Edits to a nanobody against a YciI family protein

The target, a YciI family protein from Amycolatopsis: MWYLTIQRWTGDRQKALSELVEDHLAWMAEQLRAGNVLLAGPSADMELGIVVFRAENQAEADELCRADPFVAAGYREFDLIAWDVHQLFGVNASRLPPRTGNSTGPGS

The starting nanobody, numbered sequentially along its chain: EVQLAESGGGLVEPGGSLRLSCAASGRISGILWMGWGRQAPGKQRELVATIFVGGGSDYVDSVKGRFTISRDNAKNTVYLQMNSLKPEDTAVYYCNAIHNDNGLISTISWGQGTQVTVSS

This is the structural model for those sequences.
Amino acid sequence: MWYLTIQRWTGDRQKALSELVEDHLAWMAEQLRAGNVLLAGPSADMELGIVVFRAENQAEADELCRADPFVAAGYREFDLIAWDVHQLFGVNASRLPPRTGNSTGPGS
Amino acid sequence: EVQLAESGGGLVEPGGSLRLSCAASGRISGILWMGWGRQAPGKQRELVATIFVGGGSDYVDSVKGRFTISRDNAKNTVYLQMNSLKPEDTAVYYCNAIHNDNGLISTISWGQGTQVTVSS
């Protein structure tokens, strides 16, 4: 099952970054290597952390979110949405159907 | 790989000012955000200022109102304007960048550091 988490700062962001950013990046790298994470990153203004990931059930997904060092230390809270993902792009673009209206010039 | 080069450190009296610069080079397209940390003797390194892709910035409480981080995107350079310096600001200042490694894993890189000494 796919899950979407939206995380918001509830504590001092700069203090959290100073204390825990390396631990957070290591935690994320572990999830990526395990194949659990599809998409991850902050909003451009850093107000939100957004992760799309897989878990067996909501209890496992909740445990995974709570294991994030920012959440575990009380600097972030999260919403968790079970997401029935119907379309997924970008894994193998060579298997997409050809686009109509190809207008590339000769020799390019 | 990102390379970070700091400059602008030195000796200054209390109440003085310094401007630090950090030039980024190498695989700069992978840089997500940049900032400054500092490490005083016998202390752990702390982040003091961060500038985000959206243009916002954060500061540790001890430097708010005195330090200003800014960015020149054309030069891939981040600045730290440090005003009203105190002896407590004495530290090695390190530039940092969070960047992607091959688009999958984000890591933090640090420069070699520049010494700032505030002493009468």

Every structure and outcome here comes from computer prediction, and none has been measured.

Do the edits T to V at position 50, Y to W at position 59 and I to Q at position 108 make the nanobody a weaker predicted binder? Yes, weaker, so the starting design remains the incumbent. Originally, T50 in CDR2 hydrogen-bonds to target Q14, Y59 grazes that residue, and I108 in CDR3 rests against target E22. Valine lacks threonine's hydroxyl, tryptophan adds bulk and glutamine adds polarity, but the variant cannot be placed reliably on the target, and no single edit can be blamed.

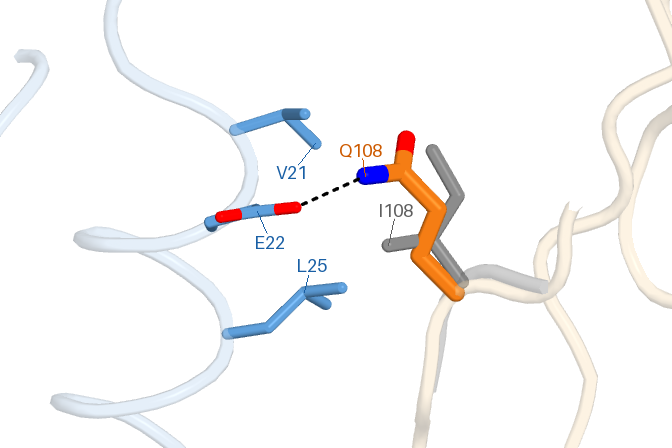
I to Q at position 108 near target V21, E22 and L25, with the old side chain gray, the new one orange and the target's residues blue. The close-ups each come from a single predicted structure, whose polar contacts are dashed; the text counts only contacts that most of the models share.

With I to V at position 28, G to N at position 54 and I to V at position 98, is predicted binding better, worse or the same? Better, and all three edits enter the incumbent. Position 28 in CDR1 makes no lasting contact either way. In CDR2, N54 settles against target loop residue A44, which glycine only brushed. In CDR3, V98 meets target L25, whereas isoleucine skimmed V21. Either new contact could explain the gain.

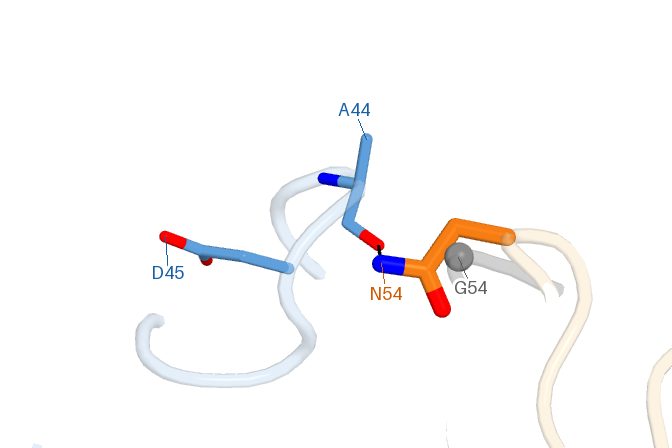
G to N at position 54, with target A44 and D45.

Does Y to F at position 59 weaken or strengthen modelled binding? Neither; it is about steady, and the incumbent stays. Both rings only graze target Q14, so the tyrosine hydroxyl seems to add little.

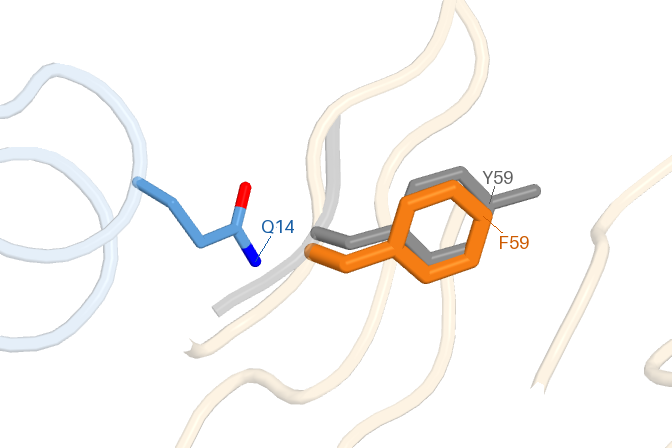
Y to F at position 59, with target Q14.

What does N to W at position 54 do to predicted affinity? It lowers it, and N54 is kept. Tryptophan preserves the contact with target A44 and adds a hydrogen bond to its backbone, while binder I108 gains contact with target L25. These contacts do not explain the loss.

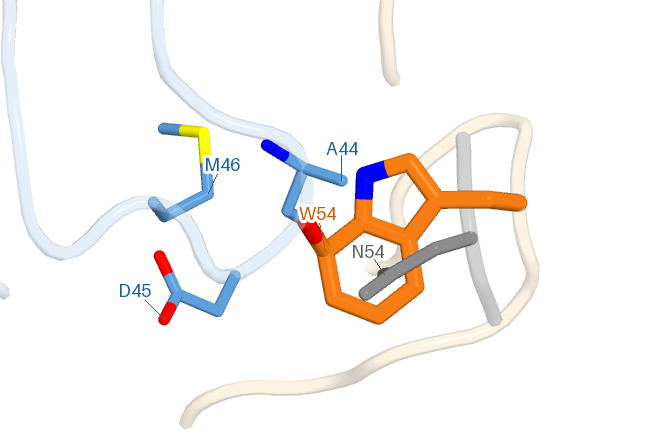
N to W at position 54, with target A44, D45 and M46 and the old binder laid onto the new pose.

Is F to V at position 52 neutral for predicted binding? No, it is detrimental and is dropped. This CDR2 phenylalanine spans target R13, L17 and M46, whereas valine reaches only M46. Binder T50 picks up M46 but loses its hydrogen bond to target Q14, and binder N54 and D58 slip from target A44 and Q14, respectively. The ring probably both fills this space and steadies its neighbors.

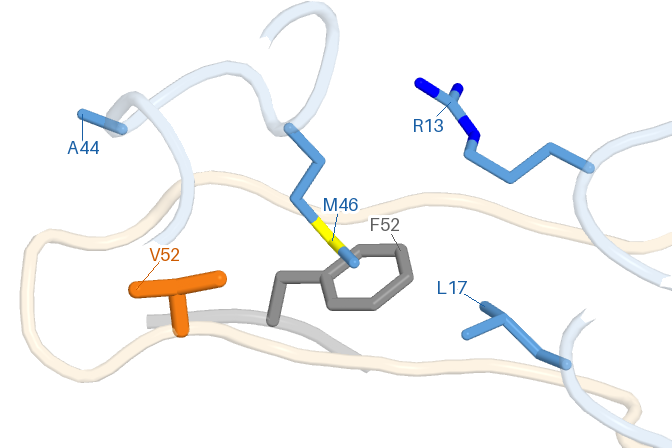
F to V at position 52, with target R13, L17, A44 and M46.

Do F to W at position 52, N to K at position 54, D to N at position 58 and V to A at position 98 weaken predicted binding? Yes, greatly, and none is kept. No dependable bound structure emerges. The edits enlarge the ring beside target R13, L17 and M46, put a positive charge by A44, and shorten the side chain that met L25. They also remove the charge behind CDR2 residue D58's salt bridge to target R13. Any of these could contribute.

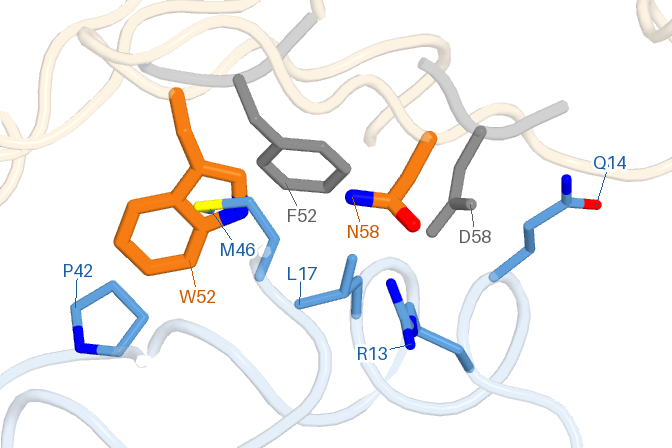
F to W at position 52 and D to N at position 58, with target R13, Q14, L17, P42 and M46.

Is a variant with N to W at position 54, D to E at position 58 and Y to Q at position 59 predicted to be better than, worse than or the same as the incumbent? Far worse, with no trustworthy placement, so it is discarded. Tryptophan by target A44 cost less on its own, suggesting that the other edits add to the damage. Glutamate keeps the charge that paired with target R13 but extends its reach, and glutamine replaces the ring that grazed Q14.

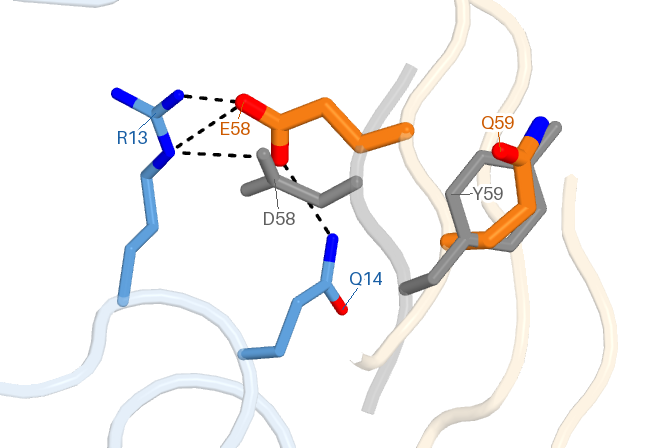
D to E at position 58 and Y to Q at position 59, with target R13 and Q14.

Does N to H at position 54 weaken or strengthen computed binding? Neither to any real degree, so asparagine stays. Histidine touches target A44 more lightly at no apparent cost, which suggests that this contact is not essential.

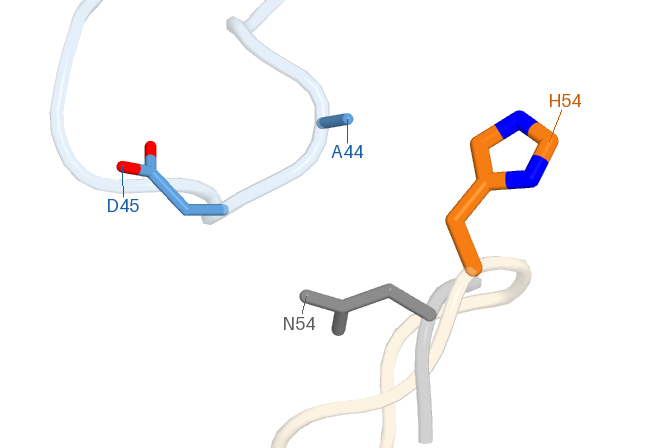
N to H at position 54, with target A44 and D45.

What does S to D at position 106 do to predicted affinity? It raises it, and D106 joins the incumbent. Serine and aspartate at this CDR3 position both merely skim target L25. Elsewhere, binder I108 gains contact with L25 while N54 loses its contact with target A44. The benefit may be indirect, through a shift in how CDR3 sits.

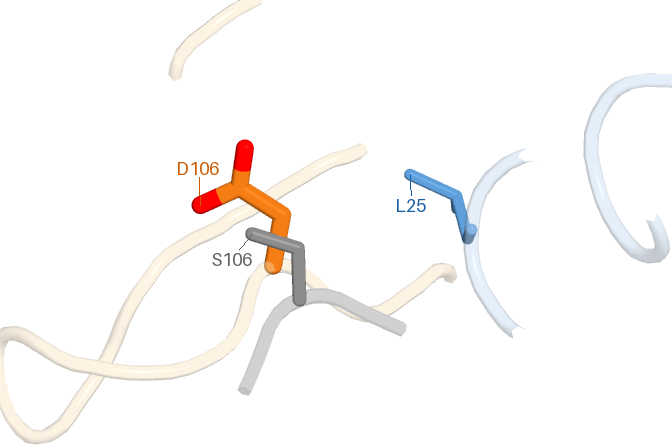
S to D at position 106, with target L25.

Is T to V at position 107 neutral for modelled binding? Yes, essentially, and the incumbent is unchanged. These similarly shaped side chains in CDR3 both just brush target L25, so the hydroxyl appears dispensable. Binder I105 loses contact with target R33 without an evident penalty.

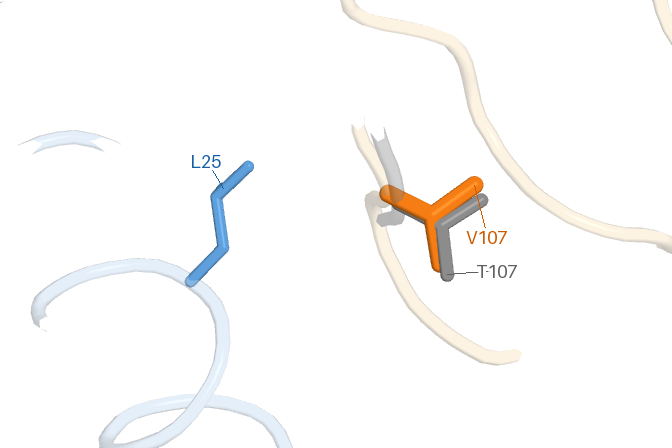
T to V at position 107, with target L25.

Does T to N at position 50 make the nanobody a weaker predicted binder? Yes, so threonine is retained. Asparagine still hydrogen-bonds to target Q14 but lacks threonine's methyl group and its contact with L17. Binder F52 also loses target R13 and L17, and V98 loses L25, despite a new hydrogen bond from binder W110 to target E22. The site seems to need threonine's shape as well as its polarity.

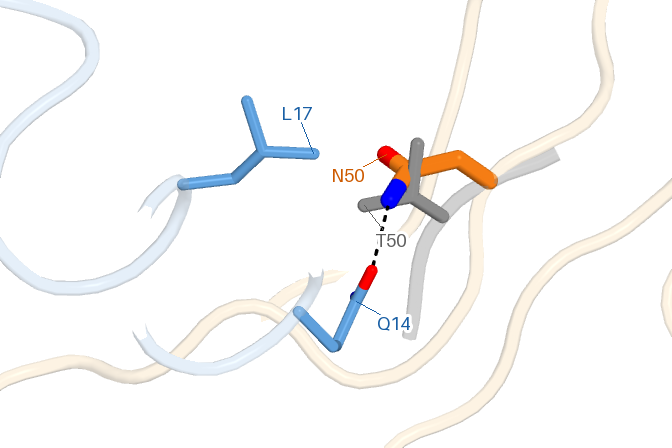
T to N at position 50, with target Q14 and L17.

Is the variant with W to F at position 33 better, worse or the same in predicted binding? Better, and it becomes the incumbent. The CDR1 tryptophan lay against target M46, while phenylalanine only lightly touches L17, V21 and M46, and binder I105 loses target R33. A smaller ring may fit this hydrophobic patch more easily, though the contacts do not account for the gain.

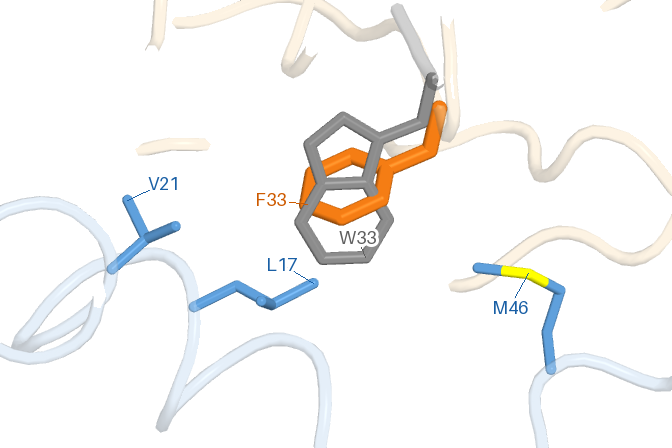
W to F at position 33, with target L17, V21 and M46.

Do V to I at position 53, S to I at position 57 and N to S at position 102 weaken or strengthen predicted binding? Neither; it holds about level, and the set is not adopted. In CDR2, I53 has a looser hold on target M46 than valine had, and T50 loses target L17. Positions 57 in CDR2 and 102 in CDR3 have no steady contact before or after, which may explain their tolerance.

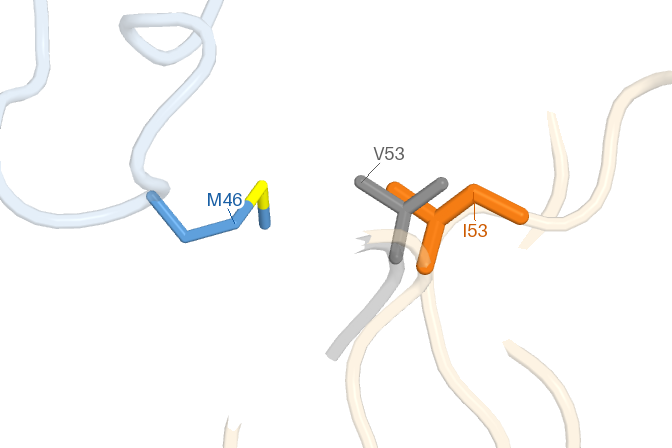
V to I at position 53, with target M46.

What do I to V at position 105, D to I at position 106 and I to A at position 108 do to expected affinity? They lower it sharply and are rejected. V105 loses the contact isoleucine made with target A29, A108 scarcely reaches E22 and L25, and binder V53 loses target M46. New contacts from binder I106 to L25, N54 to D45 and W110 to E22 do not compensate. Shortening the CDR3 isoleucines plausibly loosens the grip on the helical surface, though the earlier benefit of D106 is also given up.

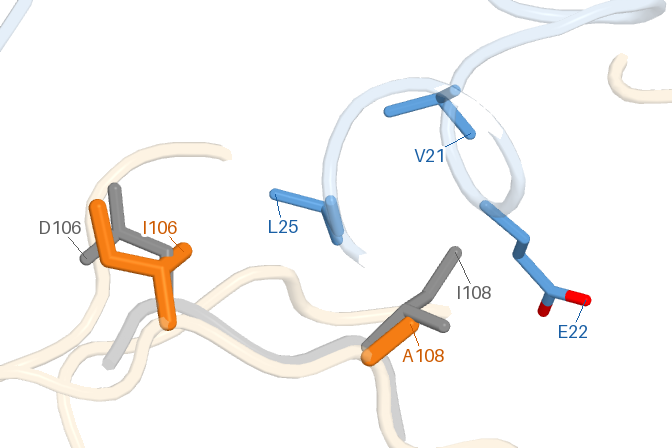
I to A at position 108 and D to I at position 106, with target V21, E22 and L25.

Are T to Q at position 50, N to Y at position 54 and I to N at position 108 neutral for predicted binding? No, they are highly detrimental, and the incumbent stands. In the incumbent, T50 engages target Q14 and L17, N54 hydrogen-bonds to the backbone of D45, and I108 covers E22 and L25. Larger residues at 50 and 54 and a polar one at 108 could each disturb this fit, but the variant's position is too uncertain to tell.

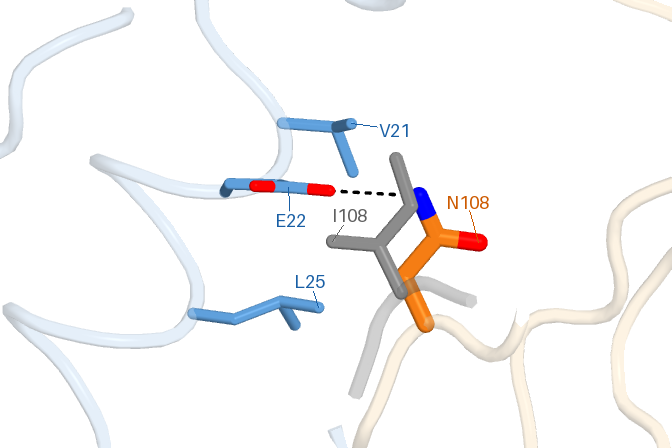
I to N at position 108, with target V21, E22 and L25.

Do G to S at position 56, S to I at position 57, D to N at position 101 and G to E at position 103 weaken predicted binding? No, they strengthen it, and all are carried forward. Where the glycines had no steady contact, S56 in CDR2 grazes target R13 and D45, and E103 in CDR3 forms a salt bridge with target R33. Positions 57 and 101 still lack steady contacts. Binder F33 gains target L17 and I105 regains R33, while T50 loses L17 and V53 loses M46. The salt bridge is a plausible cause, but it is not tested alone.

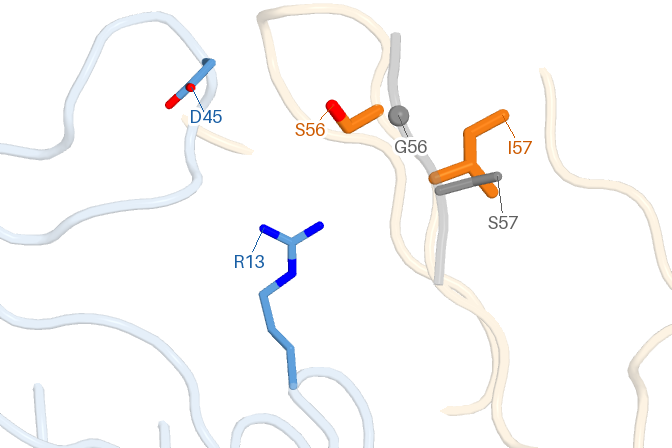
G to S at position 56 and S to I at position 57, with target R13 and D45.

This variant is the best overall, with a confidently modelled interface and far better predicted binding than the start: EVQLAESGGGLVEPGGSLRLSCAASGRVSGILFMGWGRQAPGKQRELVATIFVNGSIDYVDSVKGRFTISRDNAKNTVYLQMNSLKPEDTAVYYCNAVHNNNELIDTISWGQGTQVTVSS

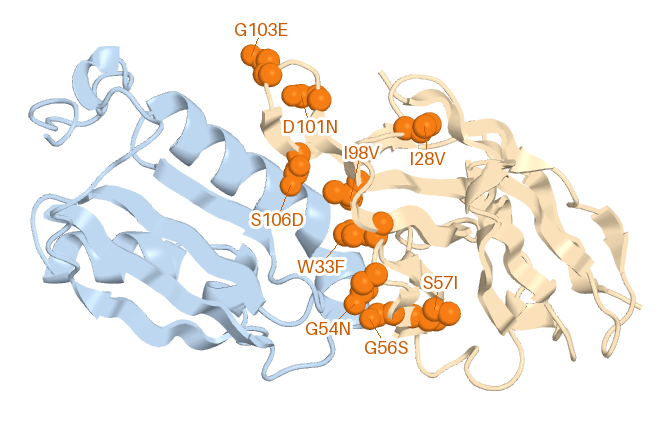
The whole final complex, with the target pale blue, the binder pale orange and side chains that differ from the start as orange spheres.

The predictions favor hydrophobic side chains of the right size, flanked by acids that meet the target's arginines. Around target L17 and M46, that means phenylalanine at binder positions 33 and 52, with T50 hydrogen-bonding to Q14. Framework L47, never varied, lies against target L17 and S18 and makes backbone hydrogen bonds to Q14 and S18. Along the helical surface from target E22 to R33, the favored design uses V98, I105 and I108. Binder D58 pairs with target R13 and E103 with R33, while D106 seems to help indirectly. Position 54, beside the target's A44 to M46 loop, accepts asparagine or histidine.

The predictions argue against valine at 52, asparagine at 50 and tryptophan at 54. Less certainly, since these edits come only in groups, they argue against replacing D58, shortening I105, or making I108 small or polar.